Nanobody recognition of a periplasmic divalent cation tolerance protein

Target, the periplasmic divalent cation tolerance protein from Pseudomonadota: MHSQYIQLQVTVNDRKLAEQLIRALLQKRLIACGQCLPKMDSYYQWQGKIAIDEEYLLLLKTRRQHYQAAEQMIIKHHPYETPEIIATDIAVGHKAYLTWIQDET

Starting nanobody, numbered sequentially along its chain: QVQLQESGGGLVQPGGSLRLSCAASGLTSSIAATGWFRQAPGKEREFVAMIKRSGLYTDYADSVKGRFTISRDNGKNTVYLQMDSLKPEDTAVYYCAADLNPRHSRRSVDEYDSWGQGTQVTVSS

Co-folded model of the target and the binder:
Amino acid sequence: MHSQYIQLQVTVNDRKLAEQLIRALLQKRLIACGQCLPKMDSYYQWQGKIAIDEEYLLLLKTRRQHYQAAEQMIIKHHPYETPEIIATDIAVGHKAYLTWIQDET
Amino acid sequence: QVQLQESGGGLVQPGGSLRLSCAASGLTSSIAATGWFRQAPGKEREFVAMIKRSGLYTDYADSVKGRFTISRDNGKNTVYLQMDSLKPEDTAVYYCAADLNPRHSRRSVDEYDSWGQGTQVTVSS
């Protein structure tokens, strides 16, 4: 059984692009809320070596029914060929906050 | 390995148009994004435009936005830069470049792995 509510996790390497993406998703009511966390180091394997890039993590609150549309919009506005776009279930939450997510999406 | 060859440069009057081509060969399936850069004499190489392999995202320098269009031909491993409304300030050697890392932003010279030899574009009356 899957929660109706999800949090998307998306990384980008440009703060202006992060803001533009969050604004676009909000305007389309595909998310209720987005946070852009401070700059972080991302470690990953690339061509047999560990690469380190500076990135920003976006946390986006929405309903499961909007995942596909949100993903498509994120891909269209994302410079990476294979961007990180994943979702986790919100297993429990404050009822008023979850209701607000429903009302704003 | 990926090899890139630019073509389509030349001399054109202000207001004119040119279409640059970047033909890729070798391990072309490994290309995640293709970009165009330019370098005027005595200047640093600067970003012009990029397109990711899927074609779903393009980006442009502010100085060329609305005048230049980047596109790709999936069947020919070729990326194009249509340059319209050319200005003397657009005079430069234009380079195409390939980024093999699918997890990069594409504006910085340092993020591109393979480069062509360049094609001259001259805009003068």

All structures and binding effects here are predictions, not measurements, and may be mistaken.

1. If p.Asn101Ile and p.Ser105Gly are introduced into the binder's CDR3 loop, binding is predicted to weaken greatly. In the parent sequence, Asn101 hydrogen-bonds to target Tyr44 and rests against Trp46, while Ser105 only grazes target Asn13 and Tyr80. Isoleucine's side chain cannot hydrogen-bond, and glycine makes a loop more flexible. Either could matter, but the mutant has no reliable modelled position on the target.

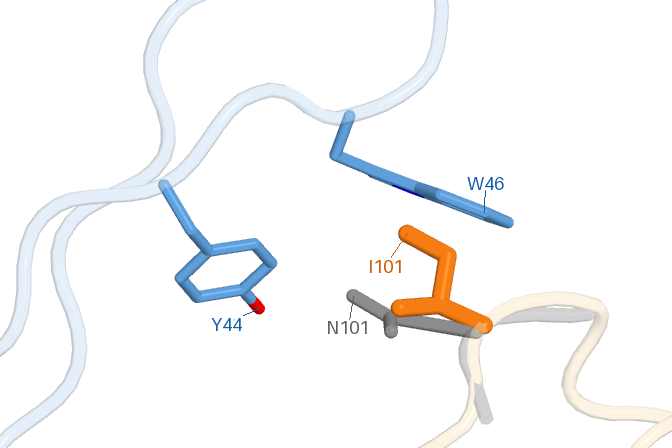
The p.Asn101Ile swap, laid onto the parent's pose, with the old side chain gray, the new one orange and target Tyr44 and Trp46 blue. Throughout, dashed lines are the polar contacts of just the one model drawn; only those that persist from model to model count as bonds in the text.

2. Edited by p.Ser54Tyr in CDR2 and p.Ser105Leu, the binder is expected to bind far less strongly. Ser54 normally makes a backbone hydrogen bond to target Glu81. Both swaps put bulk where a small serine sat, so crowding is plausible, although the mutant's placement is too uncertain to show it.

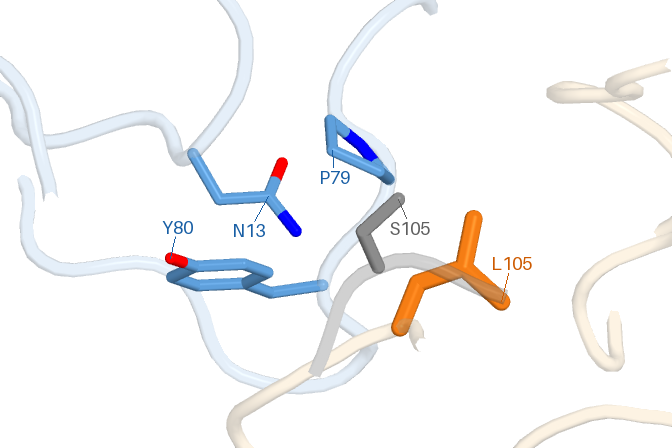
The p.Ser105Leu swap with target Asn13, Pro79 and Tyr80.

3. The modelled complex suggests that p.Arg53His in CDR2 and p.His104Lys in CDR3 leave binding about unchanged. His53 keeps the backbone hydrogen bond to target Glu81 but loses arginine's packing there. Lys104 replaces glancing contacts with a salt bridge to target Asp53 and packing against Tyr80, and binder Lys52 settles against target Pro79 and Tyr80. Gains and losses may cancel. The parent sequence stays.

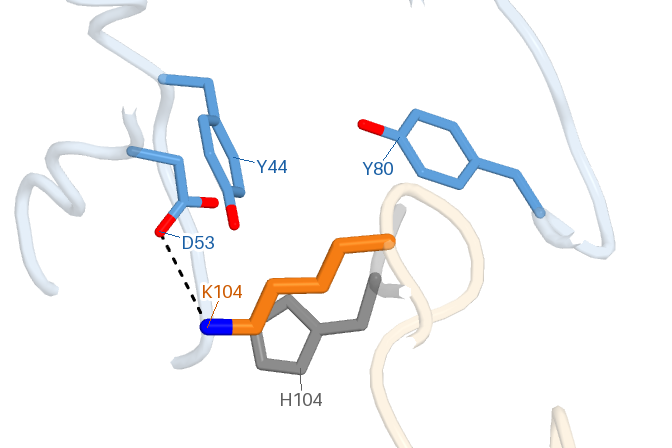
The p.His104Lys swap with target Tyr44, Asp53 and Tyr80.

4. Given p.Arg53Val and p.Ser54Asp, the mutant is expected to fall far short of the parent sequence in binding. Both original residues hold target Glu81 through their backbones, and Arg53 also lies against it. Removing a positive charge and adding a negative one beside a glutamate probably creates repulsion, but no dependable docked arrangement emerges to confirm this.

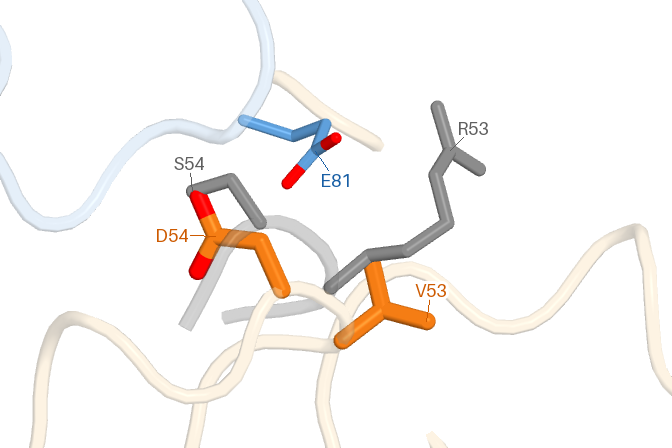
The p.Arg53Val and p.Ser54Asp swaps with target Glu81.

5. Together, p.Ser54Ile and p.Asn101Ile render the binder much less sticky toward the target in the prediction. Branched hydrocarbon replaces polar side chains at two anchors, one beside target Glu81 and one hydrogen-bonded to Tyr44. The mutant cannot be placed with confidence. Each position has figured in an earlier loss, but never alone, so their shares remain unknown.

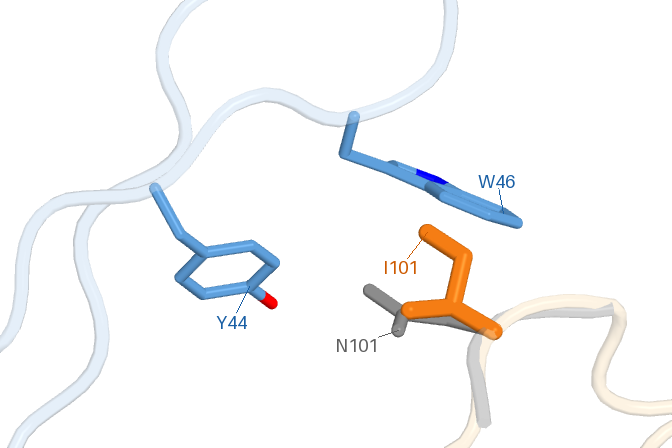
The p.Asn101Ile swap, laid onto the parent's pose, with target Tyr44 and Trp46.

6. Following p.His104Ser and p.Tyr112Phe, both in CDR3, predicted affinity increases. Ser104, like the histidine, only brushes target Tyr44, Asp53 and Tyr80, and neither residue at 112 makes lasting contact. The gains lie elsewhere: binder Ser105 forms a backbone hydrogen bond to target Asn13, and Lys52 packs against target Pro79 and Tyr80. A smaller residue at 104 may let the loop settle, though the swaps are not separated. This mutant becomes the parent sequence.

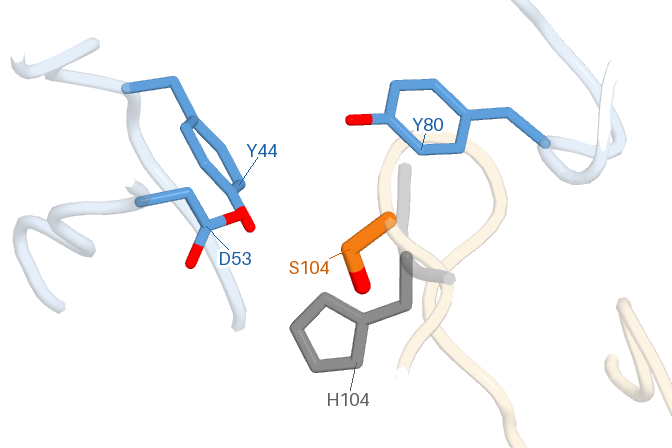
The p.His104Ser swap with target Tyr44, Asp53 and Tyr80.

7. If p.Leu100Lys and p.Ser105Gln are introduced into CDR3, binding is predicted to weaken. Lys100 still lies against target Trp46 but brings a charge to a formerly hydrophobic contact. Gln105 retains the backbone bond to target Asn13 and the packing against Pro79, yet loses Tyr80. A new hydrogen bond from binder Ser104 to target Asp53 apparently does not compensate.

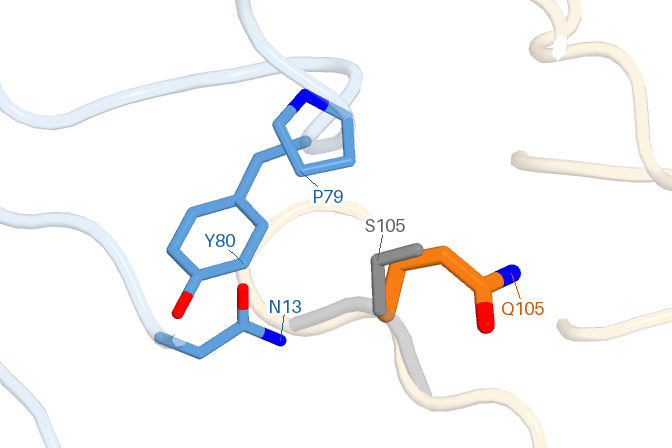
The p.Ser105Gln swap with target Asn13, Pro79 and Tyr80.

8. Edited by p.Asp99Phe and p.Leu100Tyr in CDR3, the binder is expected to bind more strongly. The contacts explain little. Position 99 has no persistent target partner before or after, and Tyr100 merely skims target Trp46, against which leucine packed. Binder Ser104 gains a hydrogen bond to target Asp53, but binder Ala32 loses its packing on Glu81, and Lys52 its packing on Pro79 and Tyr80. The aromatic rings may help shape the loop. Both swaps are carried forward.

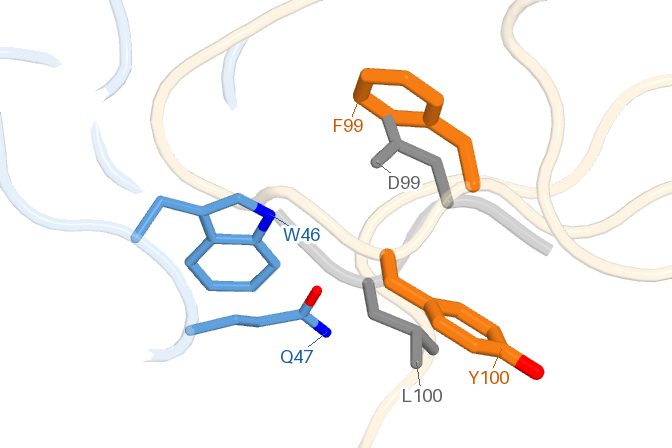
The p.Leu100Tyr and p.Asp99Phe swaps with target Trp46 and Gln47.

9. The modelled complex suggests that p.Arg103Phe and p.Val109Pro, both in CDR3, tighten binding. Arg103 packs against target Tyr44 and forms a salt bridge with Glu55. Phenylalanine gives up that bridge but spans target Tyr44, Trp46 and Thr82, and a ring plausibly suits this aromatic patch better than a charge. Binder Ser105 adds another hydrogen bond to target Asn13. Position 109 stays off the interface, though proline may contribute by stiffening the loop. This mutant is the new parent sequence.

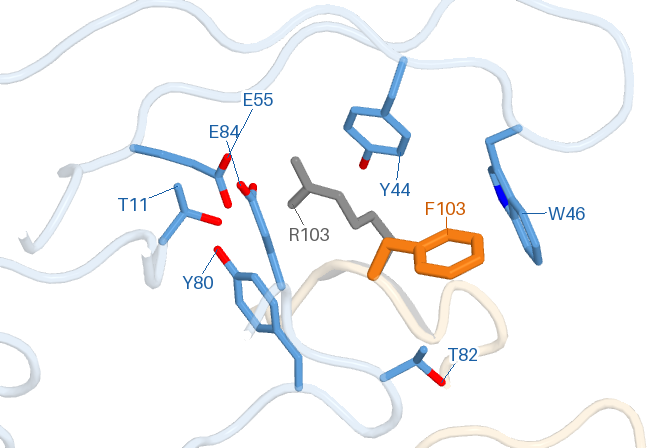
The p.Arg103Phe swap with target residues including Tyr44, Trp46, Glu55 and Thr82.

10. Given p.Pro102Ile and p.Ser105Arg in CDR3, the mutant is expected to bind far more weakly than the parent sequence. Ile102 preserves proline's packing against target Trp46 and Glu81 and its backbone-to-backbone bonds with Glu81 and Thr82, even adding packing against Thr82. Arg105 trades serine's side-chain bond to target Asn13 for a salt bridge with Asp14. Such contacts hardly account for the drop, which may reflect the loss of proline's rigidity or serine's close fit.

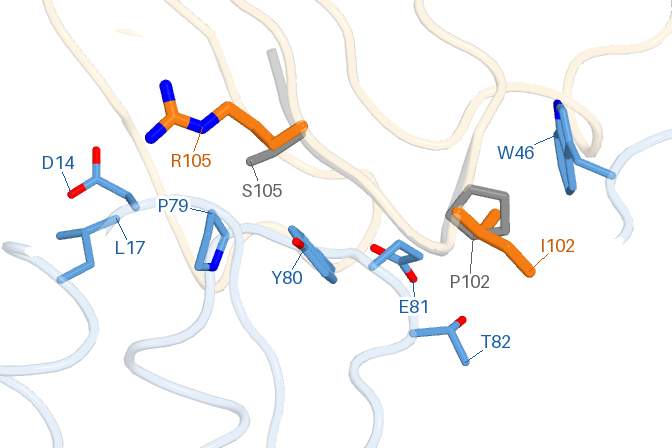
The p.Pro102Ile and p.Ser105Arg swaps with target residues including Asp14, Trp46, Glu81 and Thr82.

11. Combined, p.Tyr100Trp and p.Ser105Ile render the modelled binder much less sticky. Trp100 touches target Trp46 and Gln47 only lightly, so the larger ring buys little. Ile105 keeps the backbone bond to target Asn13 and the packing against Pro79 and Tyr80, but has no hydroxyl for the second bond to Asn13, a likely part of the cost.

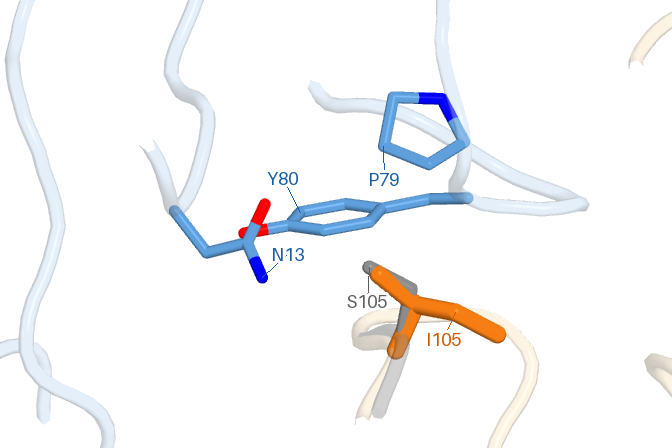
The p.Ser105Ile swap with target Asn13, Pro79 and Tyr80.

12. Following p.Pro102Leu and p.Ser105Thr, predicted affinity decreases sharply. Leu102 reproduces proline's contacts, and binder Lys52 regains its packing against target Pro79 and Tyr80. Thr105 also packs there but loses both bonds to target Asn13. A hydroxyl alone seems insufficient, perhaps because threonine's extra methyl displaces the loop, although removing proline could also be responsible.

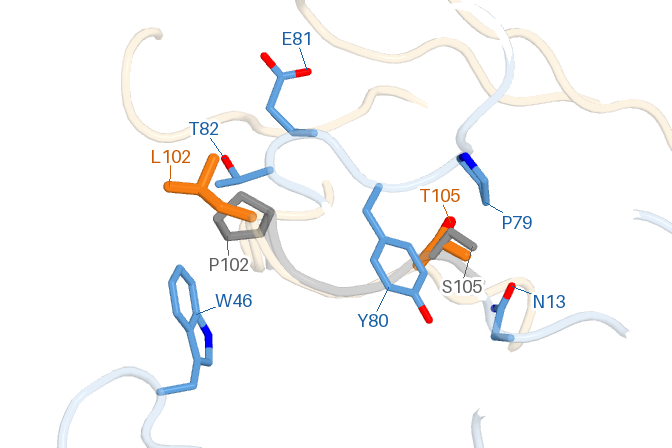
The p.Pro102Leu and p.Ser105Thr swaps with target Asn13, Trp46, Pro79, Tyr80, Glu81 and Thr82.

13. If p.Leu56Ile in CDR2 and p.Ser105Gly are introduced, binding is predicted to weaken. Ile56 packs against target Lys76, which leucine only brushed, and binder Lys52 again meets target Pro79 and Tyr80. Gly105 keeps just the backbone bond to target Asn13, losing the second bond and the packing against Pro79 and Tyr80. Shrinking this serine therefore appears costly too.

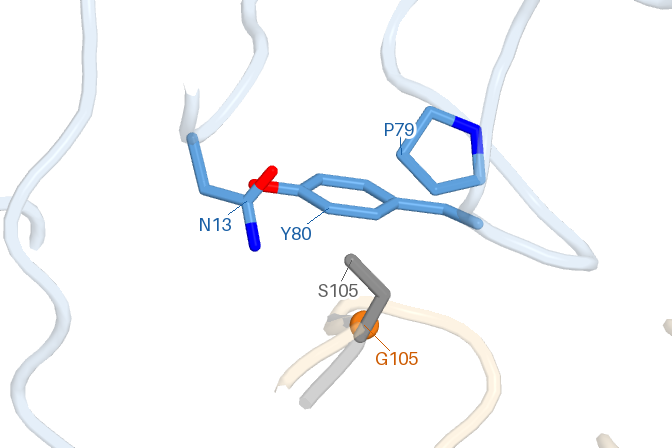
The p.Ser105Gly swap with target Asn13, Pro79 and Tyr80.

14. Edited by p.Phe103Tyr and p.Ser104Gln, the binder is expected to bind about as strongly as before. Tyr103 covers the same target residues as phenylalanine: Tyr44, Trp46 and Thr82. Gln104 exchanges serine's bond to target Asp53 for bonds to Asn13, Glu55 and Tyr80, and packs against Asp53 and Tyr80. The cost of immobilizing and desolvating a longer polar side chain may offset these additions. The parent sequence is retained.

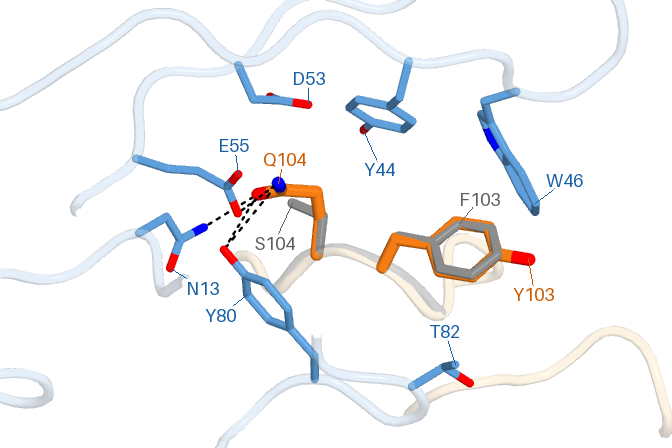
The p.Phe103Tyr and p.Ser104Gln swaps with target Asn13, Tyr44, Trp46, Asp53, Glu55, Tyr80 and Thr82.

15. The modelled complex suggests that p.Tyr100Ser and p.Ser105Val loosen binding greatly. Ser100 makes only faint contact with target Trp46 and Gln47, and binder Ala32 returns to target Glu81. Val105, shaped like threonine, likewise packs against target Pro79 and Tyr80 while losing both bonds to Asn13. This again implicates position 105, though the missing ring at 100 may add to the loss.

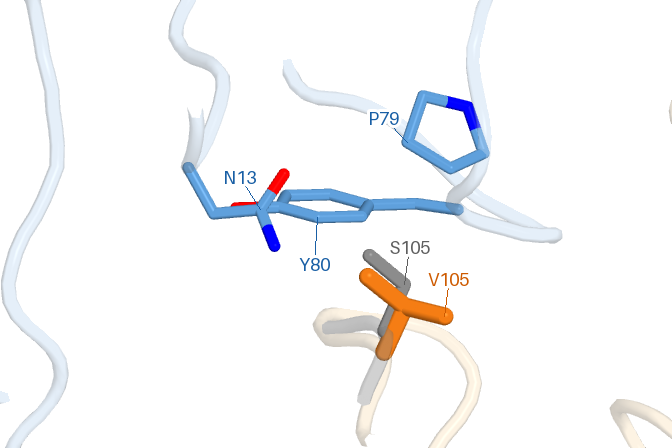
The p.Ser105Val swap with target Asn13, Pro79 and Tyr80.

16. Given p.Ala32Tyr in CDR1 and p.Arg53Lys, the mutant is expected to fall far below the parent sequence in binding. Tyr32 presses against target Glu81, which alanine scarcely reached. Lys53 keeps the positive charge but loses both the backbone bond and the packing at Glu81. Binder Ser54 gains a bond to Glu81 and Lys52 packs against target His78 and Pro79, but Phe103 leaves target Tyr44. Since histidine at 53 preserved the backbone bond, the bulky Tyr32 may be what shifts the loops.

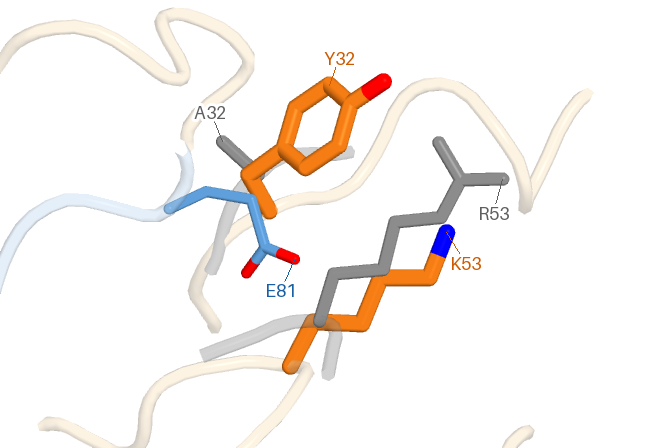
The p.Arg53Lys and p.Ala32Tyr swaps with target Glu81.

The best design overall is mutant 9, which carries p.Asp99Phe, p.Leu100Tyr, p.Arg103Phe, p.His104Ser, p.Val109Pro and p.Tyr112Phe. Its interface is modelled with confidence, and its predicted binding far exceeds that of the starting nanobody.

Final sequence: QVQLQESGGGLVQPGGSLRLSCAASGLTSSIAATGWFRQAPGKEREFVAMIKRSGLYTDYADSVKGRFTISRDNGKNTVYLQMDSLKPEDTAVYYCAAFYNPFSSRRSPDEFDSWGQGTQVTVSS

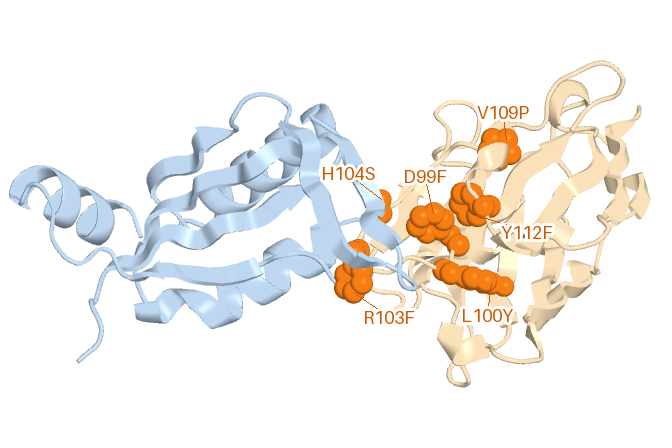
The whole final complex, with the target pale blue, the binder pale orange and side chains that differ from the start as orange spheres.

The predictions favor a binder that grips the target's His78 to Thr82 loop and covers its Tyr44 and Trp46. In CDR2, this means Lys52 bonding to the backbone of target Ile75, His78 and Tyr80, and Tyr57 lying against target His77 to Pro79; neither is varied here. Arg53 and a small Ser54 hold target Glu81 through their backbones. In CDR3, the predictions favor polar Asn101 at target Tyr44, rigid Pro102 at Trp46, Glu81 and Thr82, and an aromatic ring at 103 across Tyr44, Trp46 and Thr82. Position 104 accepts several polar residues, and Ser104 joins binder Arg106 in engaging target Asp53. Position 105 appears to need serine, which both bonds to target Asn13 and fits against Pro79 and Tyr80. Phe99, Tyr100, Pro109 and Phe112 accompany predicted gains with little or no direct contact.

The predictions disfavor replacing Ser54, Asn101, Pro102 or Ser105, and placing extra bulk or negative charge beside target Glu81. Because every swap is tested with a partner, these preferences are inferences, best supported at Ser105, where every replacement accompanies weaker predicted binding.